The target is ribonuclease VapC24 from Mycobacterium tuberculosis: MLSIDTNILLYAQNRDCPEHDAAAAFLVECAGRADVAVCELVLMELYQLLRNPTVVTRPLEGPEAAEVCQTFRRNRRWALLENAPVMNEVWVLAATPRIARRRLFDARLALTLRHHGVDEFATRNINGFTDFGFSRVWDPITSDG

The starting binder is a nanobody: QVQLVESGGGMVQPGGSLRLSCAASGFNIAHYGMSWVRRAPGKGPEWVSVISFIFGDTSYADSVEGRFTISRDNAKNTLYLQMNSLKPEDTALYYCARHEGFIPFGPLEYWGQGTQVTVSS

Here is the predicted structure of the unmutated complex.
């Protein structure tokens, strides 16, 4: 089962970036598959980024950003994944000396995906996800080029 | 440069049918949400229909639902509007438009010059 990180979804929405066409092509390819899942953690982050003027040149209003997220939630071909009971493992990781602050949020997402049986993960942040037992972590924008 | 060129308008009797086309260039129609918008004489723009690019989901204004069908041909980079059971109130200048990214109802960035549809006896 394949899942998709926030940064890929963000580029597919953002026509002002050079990555748009590659991200959009990847999502269209995934739309034809039955083994794709999207996590609510990813959609919540997407909502925040779409509204953030330091991230996007033309930030969306709340209703517009919610509609983008609902597009992924309303489709019946992709599985929608909720949270998972992984927080004990996340808090063990949190005690690692000098752990980067964002690492904890990446770990929560990765462990949640693995709990639901996701084994392939498409992301721009390959290094953030290589240590969680995915069979494949790759950047579909550069690797299919 | 992005270009949209509408065609297929004309005069038709009430109850008739027309198929509008929108030839796109400078971008891949498969990677954007696309809409049809119309402007009736003396009125402002009215949204007619949208097709999303990821799942191909379609949506229609209440005034045209059940009579109009939006579709696309990715190989020809062309958007279509099949208009059936036409009524005099469908008389308008019809435009195709590209959405900014994925959002079907957000700001529309690029427009064609339009094609006239006239429904009269």
């Amino acid at each position: 089962m394949l899942s998709i990180d926030t940064n890929i979804l963000l580029y597919a929405q953002n026509r002002d970036c050079p990555e748009h066409d590659a991200a959009a092509a990847f999502l269209v390819e995934c739309a034809g598959r039955a083994d794709v899942a999207v996590c609510e953690l990813v959609l919540m982050e997407l909502y925040q980024l779409l509204r953030n003027p330091t991230v996007v040149t033309r930030p969306l209003e709340g209703p517009e950003a919610a509609e983008v997220c609902q597009t992924f939630r309303r489709n019946r071909r992709w599985a929608l994944l909720e949270n998972a009971p992984v927080m004990n493992e996340v808090w063990v990781l949190a005690a690692t000396p000098r752990i980067a602050r964002r690492r904890l949020f990446d770990a929560r997402l990765a462990l949640t995906l693995r709990h639901h049986g996701v084994d392939e993960f498409a992301t721009r942040n390959i290094n953030g996800f290589t240590d969680f037992g995915f069979s494949r972590v790759w950047d579909p924008i550069t690797s299919d080029g | 440069q992005v270009q949209l060129v509408e065609s297929g308008g004309g005069m038709v009797q009430p109850g008739g049918s027309l198929r509008l086309s929108c030839a796109a260039s400078g971008f891949n129609i498969a990677h954007y949400g696309m809409s049809w918008v119309r402007r009736a004489p003396g009125k402002g723009p009215e949204w007619v229909s949208v097709i999303s690019f990821i799942f191909g989901d379609t949506s229609y204004a209440d005034s045209v639902e059940g009579r109009f069908t939006i579709s696309r041909d990715n190989a020809k980079n062309t958007l279509y509007l099949q208009m059936n059971s036409l009524k005099p109130e469908d008389t308008a200048l019809y435009y195709c438009a590209r959405h900014e990214g994925f959002i079907p109802f957000g700001p529309l960035e690029y427009w064609g010059q339009g094609t006239q549809v006239t429904v009269s006896s």

The target site combines a largely hydrophobic helical surface, including A24, L27, V68 and F72, with loops bearing R15, D16, R58 and W78. Numbering is sequential along each chain, without an antibody scheme. All structures and binding effects here come from computation rather than measurement.

## Trial 1: H31V

Binder H31, in CDR1, hydrogen-bonds to target H20 and D21 and rests against A24 and A25. Following H31V, predicted binding is essentially unaltered, so the start remains the running best. The model cannot place this variant reliably, leaving its contacts unknown.

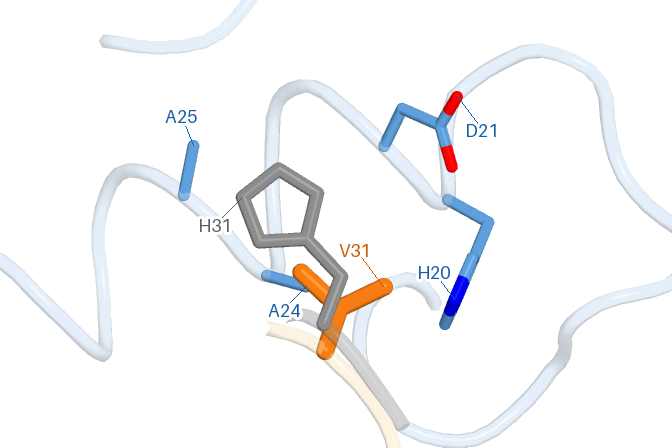
H31V beside target H20 and D21, with the old side chain gray, the new one orange and target residues blue. Dashes in these pictures mark polar contacts in a single prediction; only those that persist from model to model count as bonds in the text.

## Trial 2: I103Y and E109D

In CDR3, I103 touches target V68, while E109 forms salt bridges with target R15 and R58. The predicted outcome of swapping both is no real change in affinity. The new geometry is too uncertain to interpret.

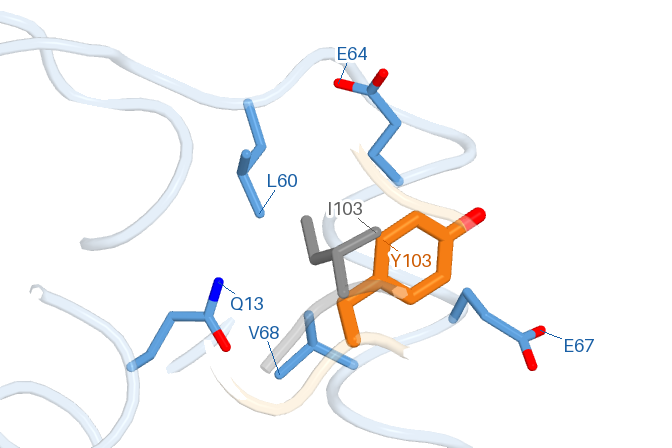
I103Y near target E64, E67 and V68.

## Trial 3: Y32T and F55D

Binder Y32 contacts target H20, and F55, in CDR2, lies against target A31, T71, N75 and W78. With both swaps, the modelled hold is looser. No dependable structure emerges, but losing either aromatic ring could cost buried surface.

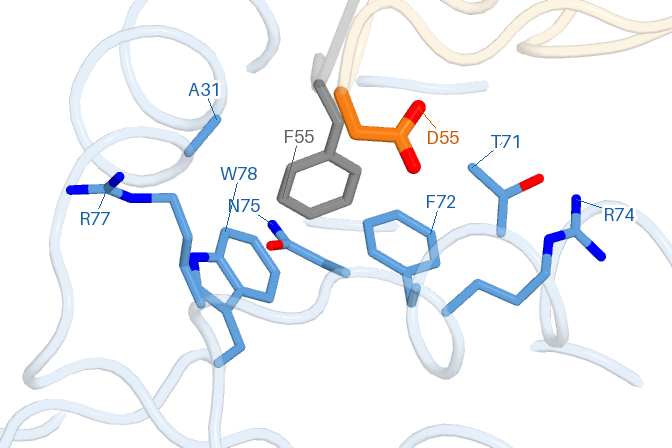
F55D near target A31, T71, N75 and W78.

## Trial 4: R98D

In CDR3, R98 sits close to another positive charge, target R15. Following R98D, predicted binding is slightly enhanced, and this becomes the running best. D98 forms a salt bridge with target R15, while binder E100 and E109 lose theirs to that residue. Relief of repulsion is the likely benefit.

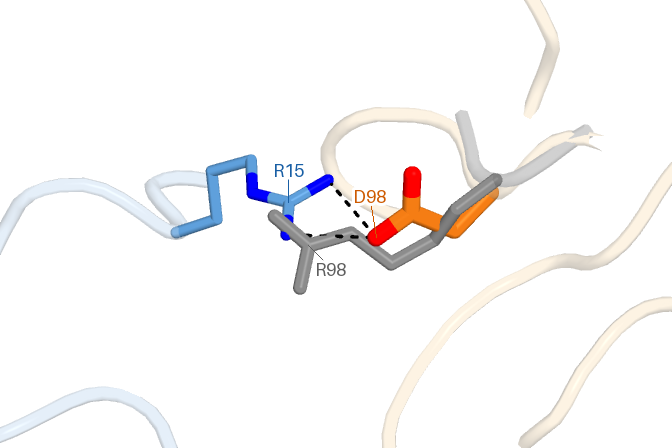
R98D beside target R15.

## Trial 5: I29V and H31L

Binder I29 has no steady target contact, whereas H31 hydrogen-bonds to target H20 and D21. For this pair, the prediction is about equal affinity. L31 loses those bonds but still touches target D21, A24 and A25, suggesting that the bonds are dispensable.

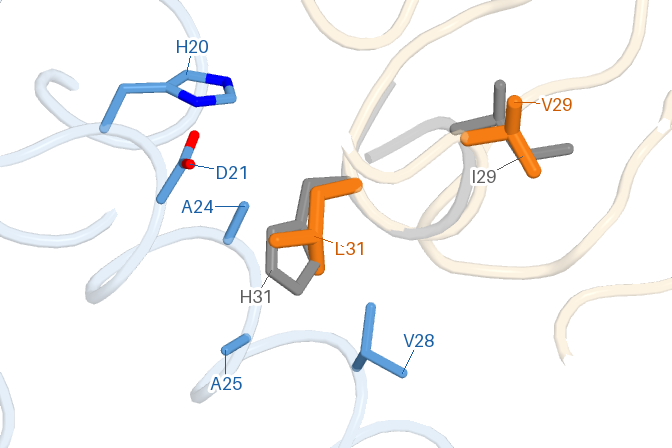
H31L and I29V with target H20, D21, A24 and A25.

## Trial 6: H99W and F102L

In CDR3, H99 grazes target R15, and F102 nestles among target A12, Q13, L27, V68 and F72. The swaps leave the computed hold neither tighter nor looser. W99 stays peripheral. L102 keeps the backbone hydrogen bond to target Q13 and contact with V68 and F72, which may be enough.

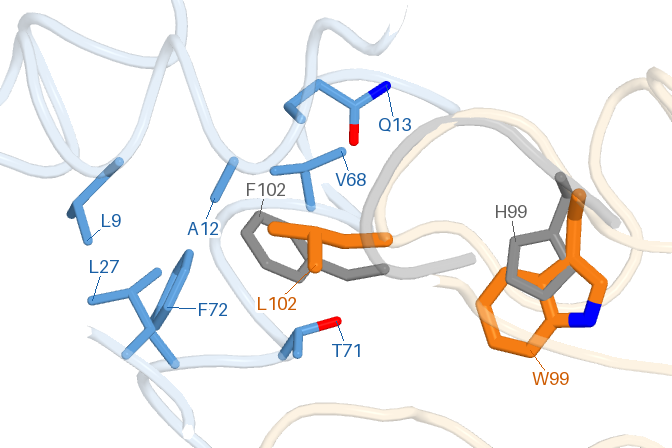
F102L and H99W with target Q13, V68 and F72.

## Trial 7: H31S and E100Y

Binder H31 bonds to target H20 and D21. Binder E100 contacts target Q13 and R15 and pairs with R58, but lies near the like-charged D16. Following these swaps, predicted binding is slightly reduced. Without a reliable structure, the cause remains open.

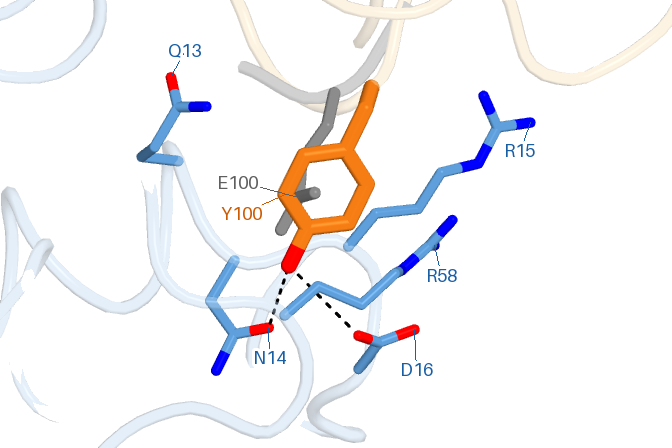
E100Y near target R15, D16 and R58.

## Trial 8: D98Y

Binder D98 makes a salt bridge with target R15. The predicted outcome for D98Y is no appreciable change in affinity, so D98 stays. Tyrosine lies against the same arginine, suggesting that removing the binder's positive charge here matters more than making a salt bridge.

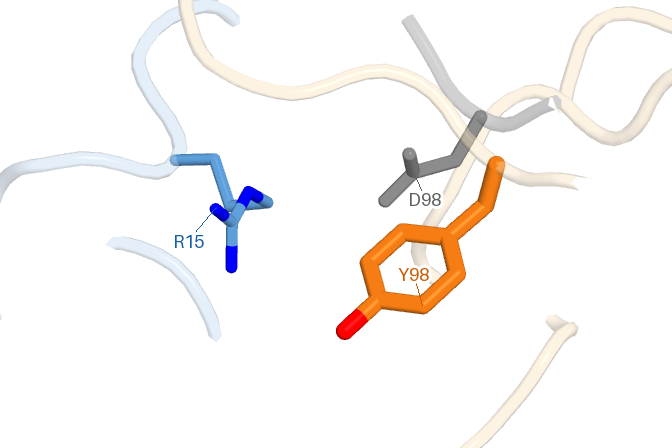
D98Y beside target R15.

## Trial 9: H31Y and F53E

Binder H31 and F53 both touch target A24, and F53, in CDR2, also reaches target V28. Changing both loosens the modelled hold. The new contacts are uncertain. A charge on this nonpolar patch could be costly, as could the bulkier tyrosine.

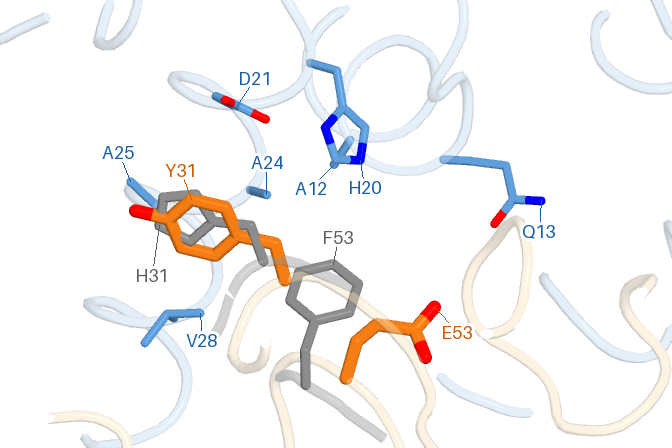
H31Y and F53E with target D21, A24 and V28.

## Trial 10: H31L and F55K

Binder H31 sits by target D21, while F55 contacts target A31, N75, R77 and W78. Following the two swaps, predicted binding is greatly reduced, and no trustworthy structure results. Since H31L is tolerated in trial 5, suspicion falls on F55K, which would replace a ring with a positive charge near target R77.

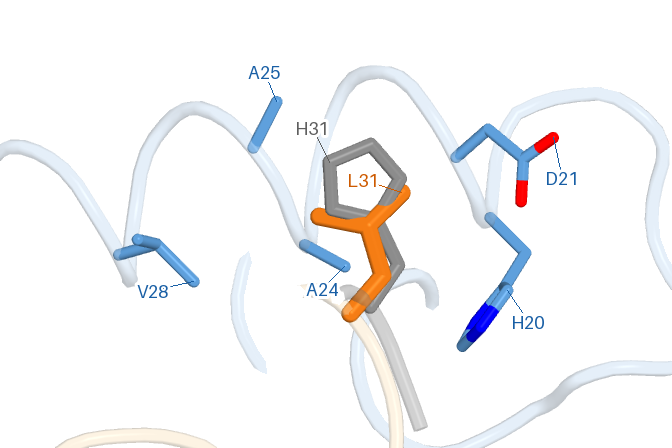
H31L near target D21, A24 and A25.

## Trial 11: E100Y and F105R

Binder E100 pairs with target R58 close to the acidic D16, and F105, also in CDR3, touches target E64. The predicted outcome is a large gain of affinity, and both swaps join R98D in the running best.

Y100 hydrogen-bonds to target N14 and lies against R15 and R58, while binder R105 has no steady partner. Tyrosine plausibly suits the arginines while avoiding repulsion from target D16. However, E100Y with H31S fares slightly worse in trial 7, so neither swap can take sole credit.

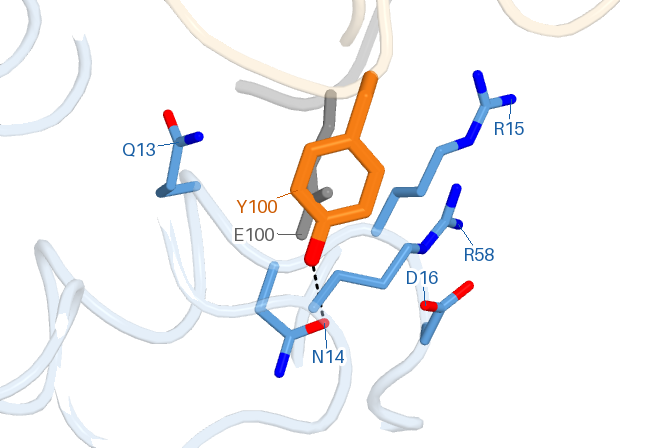
E100Y with target N14, R15, D16 and R58.

## Trial 12: I54W

In CDR2, I54 fits against target L27, F72 and W78. With tryptophan, the computed hold is looser. W54 additionally reaches target V28 and T71, but binder F102 loses target V68 and binder Y110 loses target R15. The large ring may disturb how CDR3 sits.

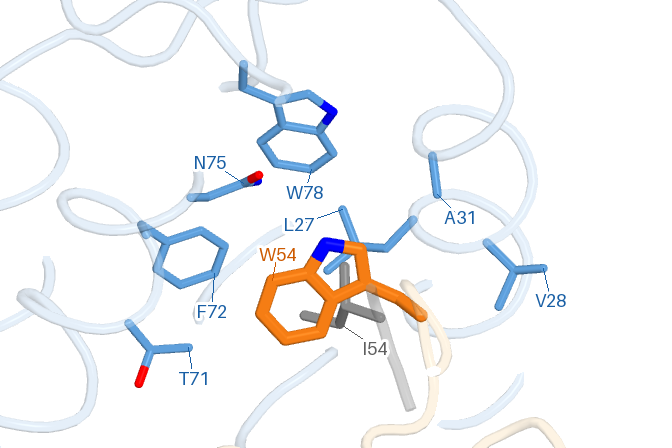
I54W among target L27, V28, F72 and W78.

## Trial 13: Y100I and P104H

Binder Y100 contacts target N14, R15 and R58, while P104 skims target E67 and T71. Following these swaps, predicted binding is reduced. I100 keeps both arginine contacts but trades the bond to target N14 for a backbone bond to Q13, and binder H104 makes no lasting contact. Losing the aromatic ring or proline's rigidity could be responsible.

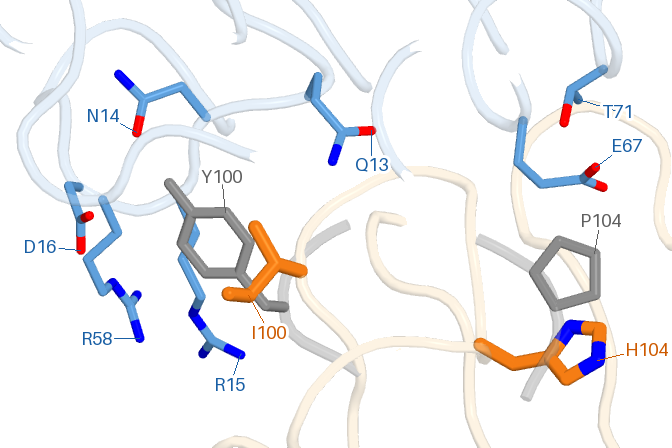
Y100I and P104H with target N14, R15, R58 and E67.

## Trial 14: I54L and Y100R

Binder I54 touches target L27, F72 and W78, and Y100 lies by target R15 and R58. The prediction for this pair is about equal affinity. L54 keeps isoleucine's partners, as its similar size would suggest. R100 rests against target R58 despite their like charges, and the contacts do not explain this tolerance.

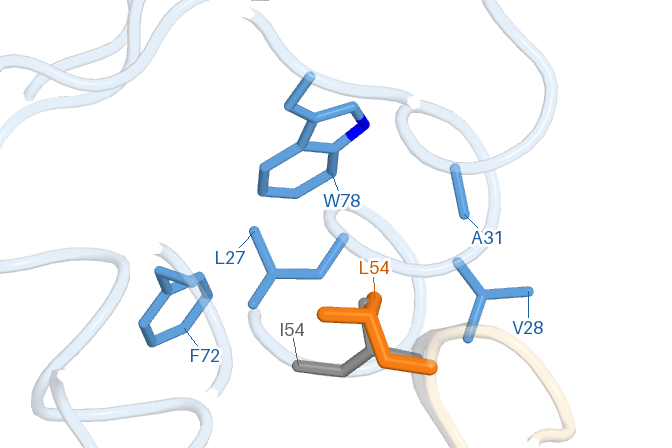
I54L among target L27, F72 and W78.

## Trial 15: Y32S and E109Y

Binder Y32 touches target R15 and H20, and E109 forms salt bridges with target R15 and R58. After both swaps, the modelled hold is neither tighter nor looser. S32 only brushes target R15, and Y109 has no stable contact. New contacts from binder F27 and Y100 to target R15 may compensate.

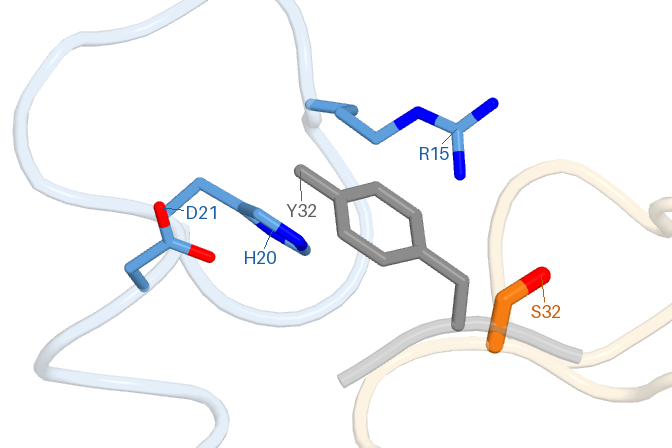
Y32S near target R15, H20 and D21.

## Trial 16: F102L and I103L

Binder F102 contacts target A12, Q13, V68 and F72, and I103 meets target E64, E67 and V68. Following the swaps, predicted binding is enhanced, and both enter the running best. The leucines keep the same partners, while binder F55 gains target F72 and binder P104 gains target E67. A better overall fit seems likely, though neither swap is tested alone.

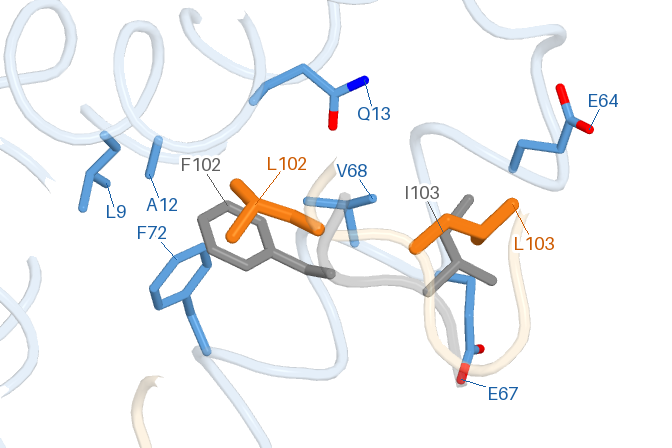
F102L and I103L with target Q13, E64, V68 and F72.

## Trial 17: H31L and R105K

Binder H31 hydrogen-bonds to target D21, while R105 has no steady partner. The predicted outcome is no real change in affinity, so neither swap is kept. L31 loses the bond but still touches target D21, A24 and A25, which may suffice. Binder K105 also lacks a steady partner.

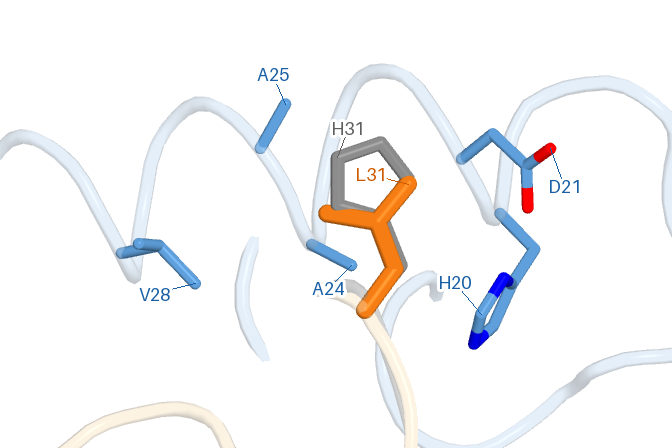
H31L beside target D21, A24 and A25.

## The overall best design

The best design carries R98D, E100Y, F102L, I103L and F105R. It is predicted to bind far better than the start, with moderate confidence in the modelled interface.

Its sequence is: QVQLVESGGGMVQPGGSLRLSCAASGFNIAHYGMSWVRRAPGKGPEWVSVISFIFGDTSYADSVEGRFTISRDNAKNTLYLQMNSLKPEDTALYYCADHYGLLPRGPLEYWGQGTQVTVSS

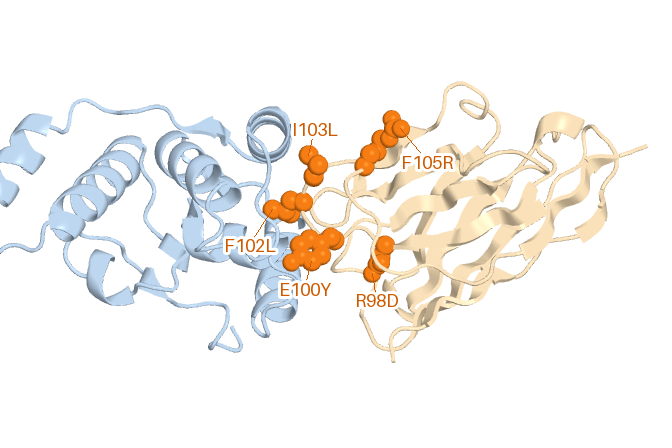
The final complex, with the target pale blue, the binder pale orange and side chains that differ from the start as orange spheres.

## What this target wants

The predictions favor hydrophobic side chains against the target's helices. In CDR2, that means phenylalanine at 53 and 55 and a medium-sized aliphatic residue at 54. In CDR3, it means leucines together at 102 and 103, around target V68.

Near target R15 and R58, they favor aspartate or tyrosine over arginine at binder 98, and Y100 in combination with R105, although the contacts reveal no role for R105. Binder positions 31, 32 and 109 contact the target but tolerate some substitutions.

The predictions argue against tryptophan at binder 54. Less certainly, because those swaps come in pairs, they also argue against an acid at 53, either charge at 55 and replacing P104.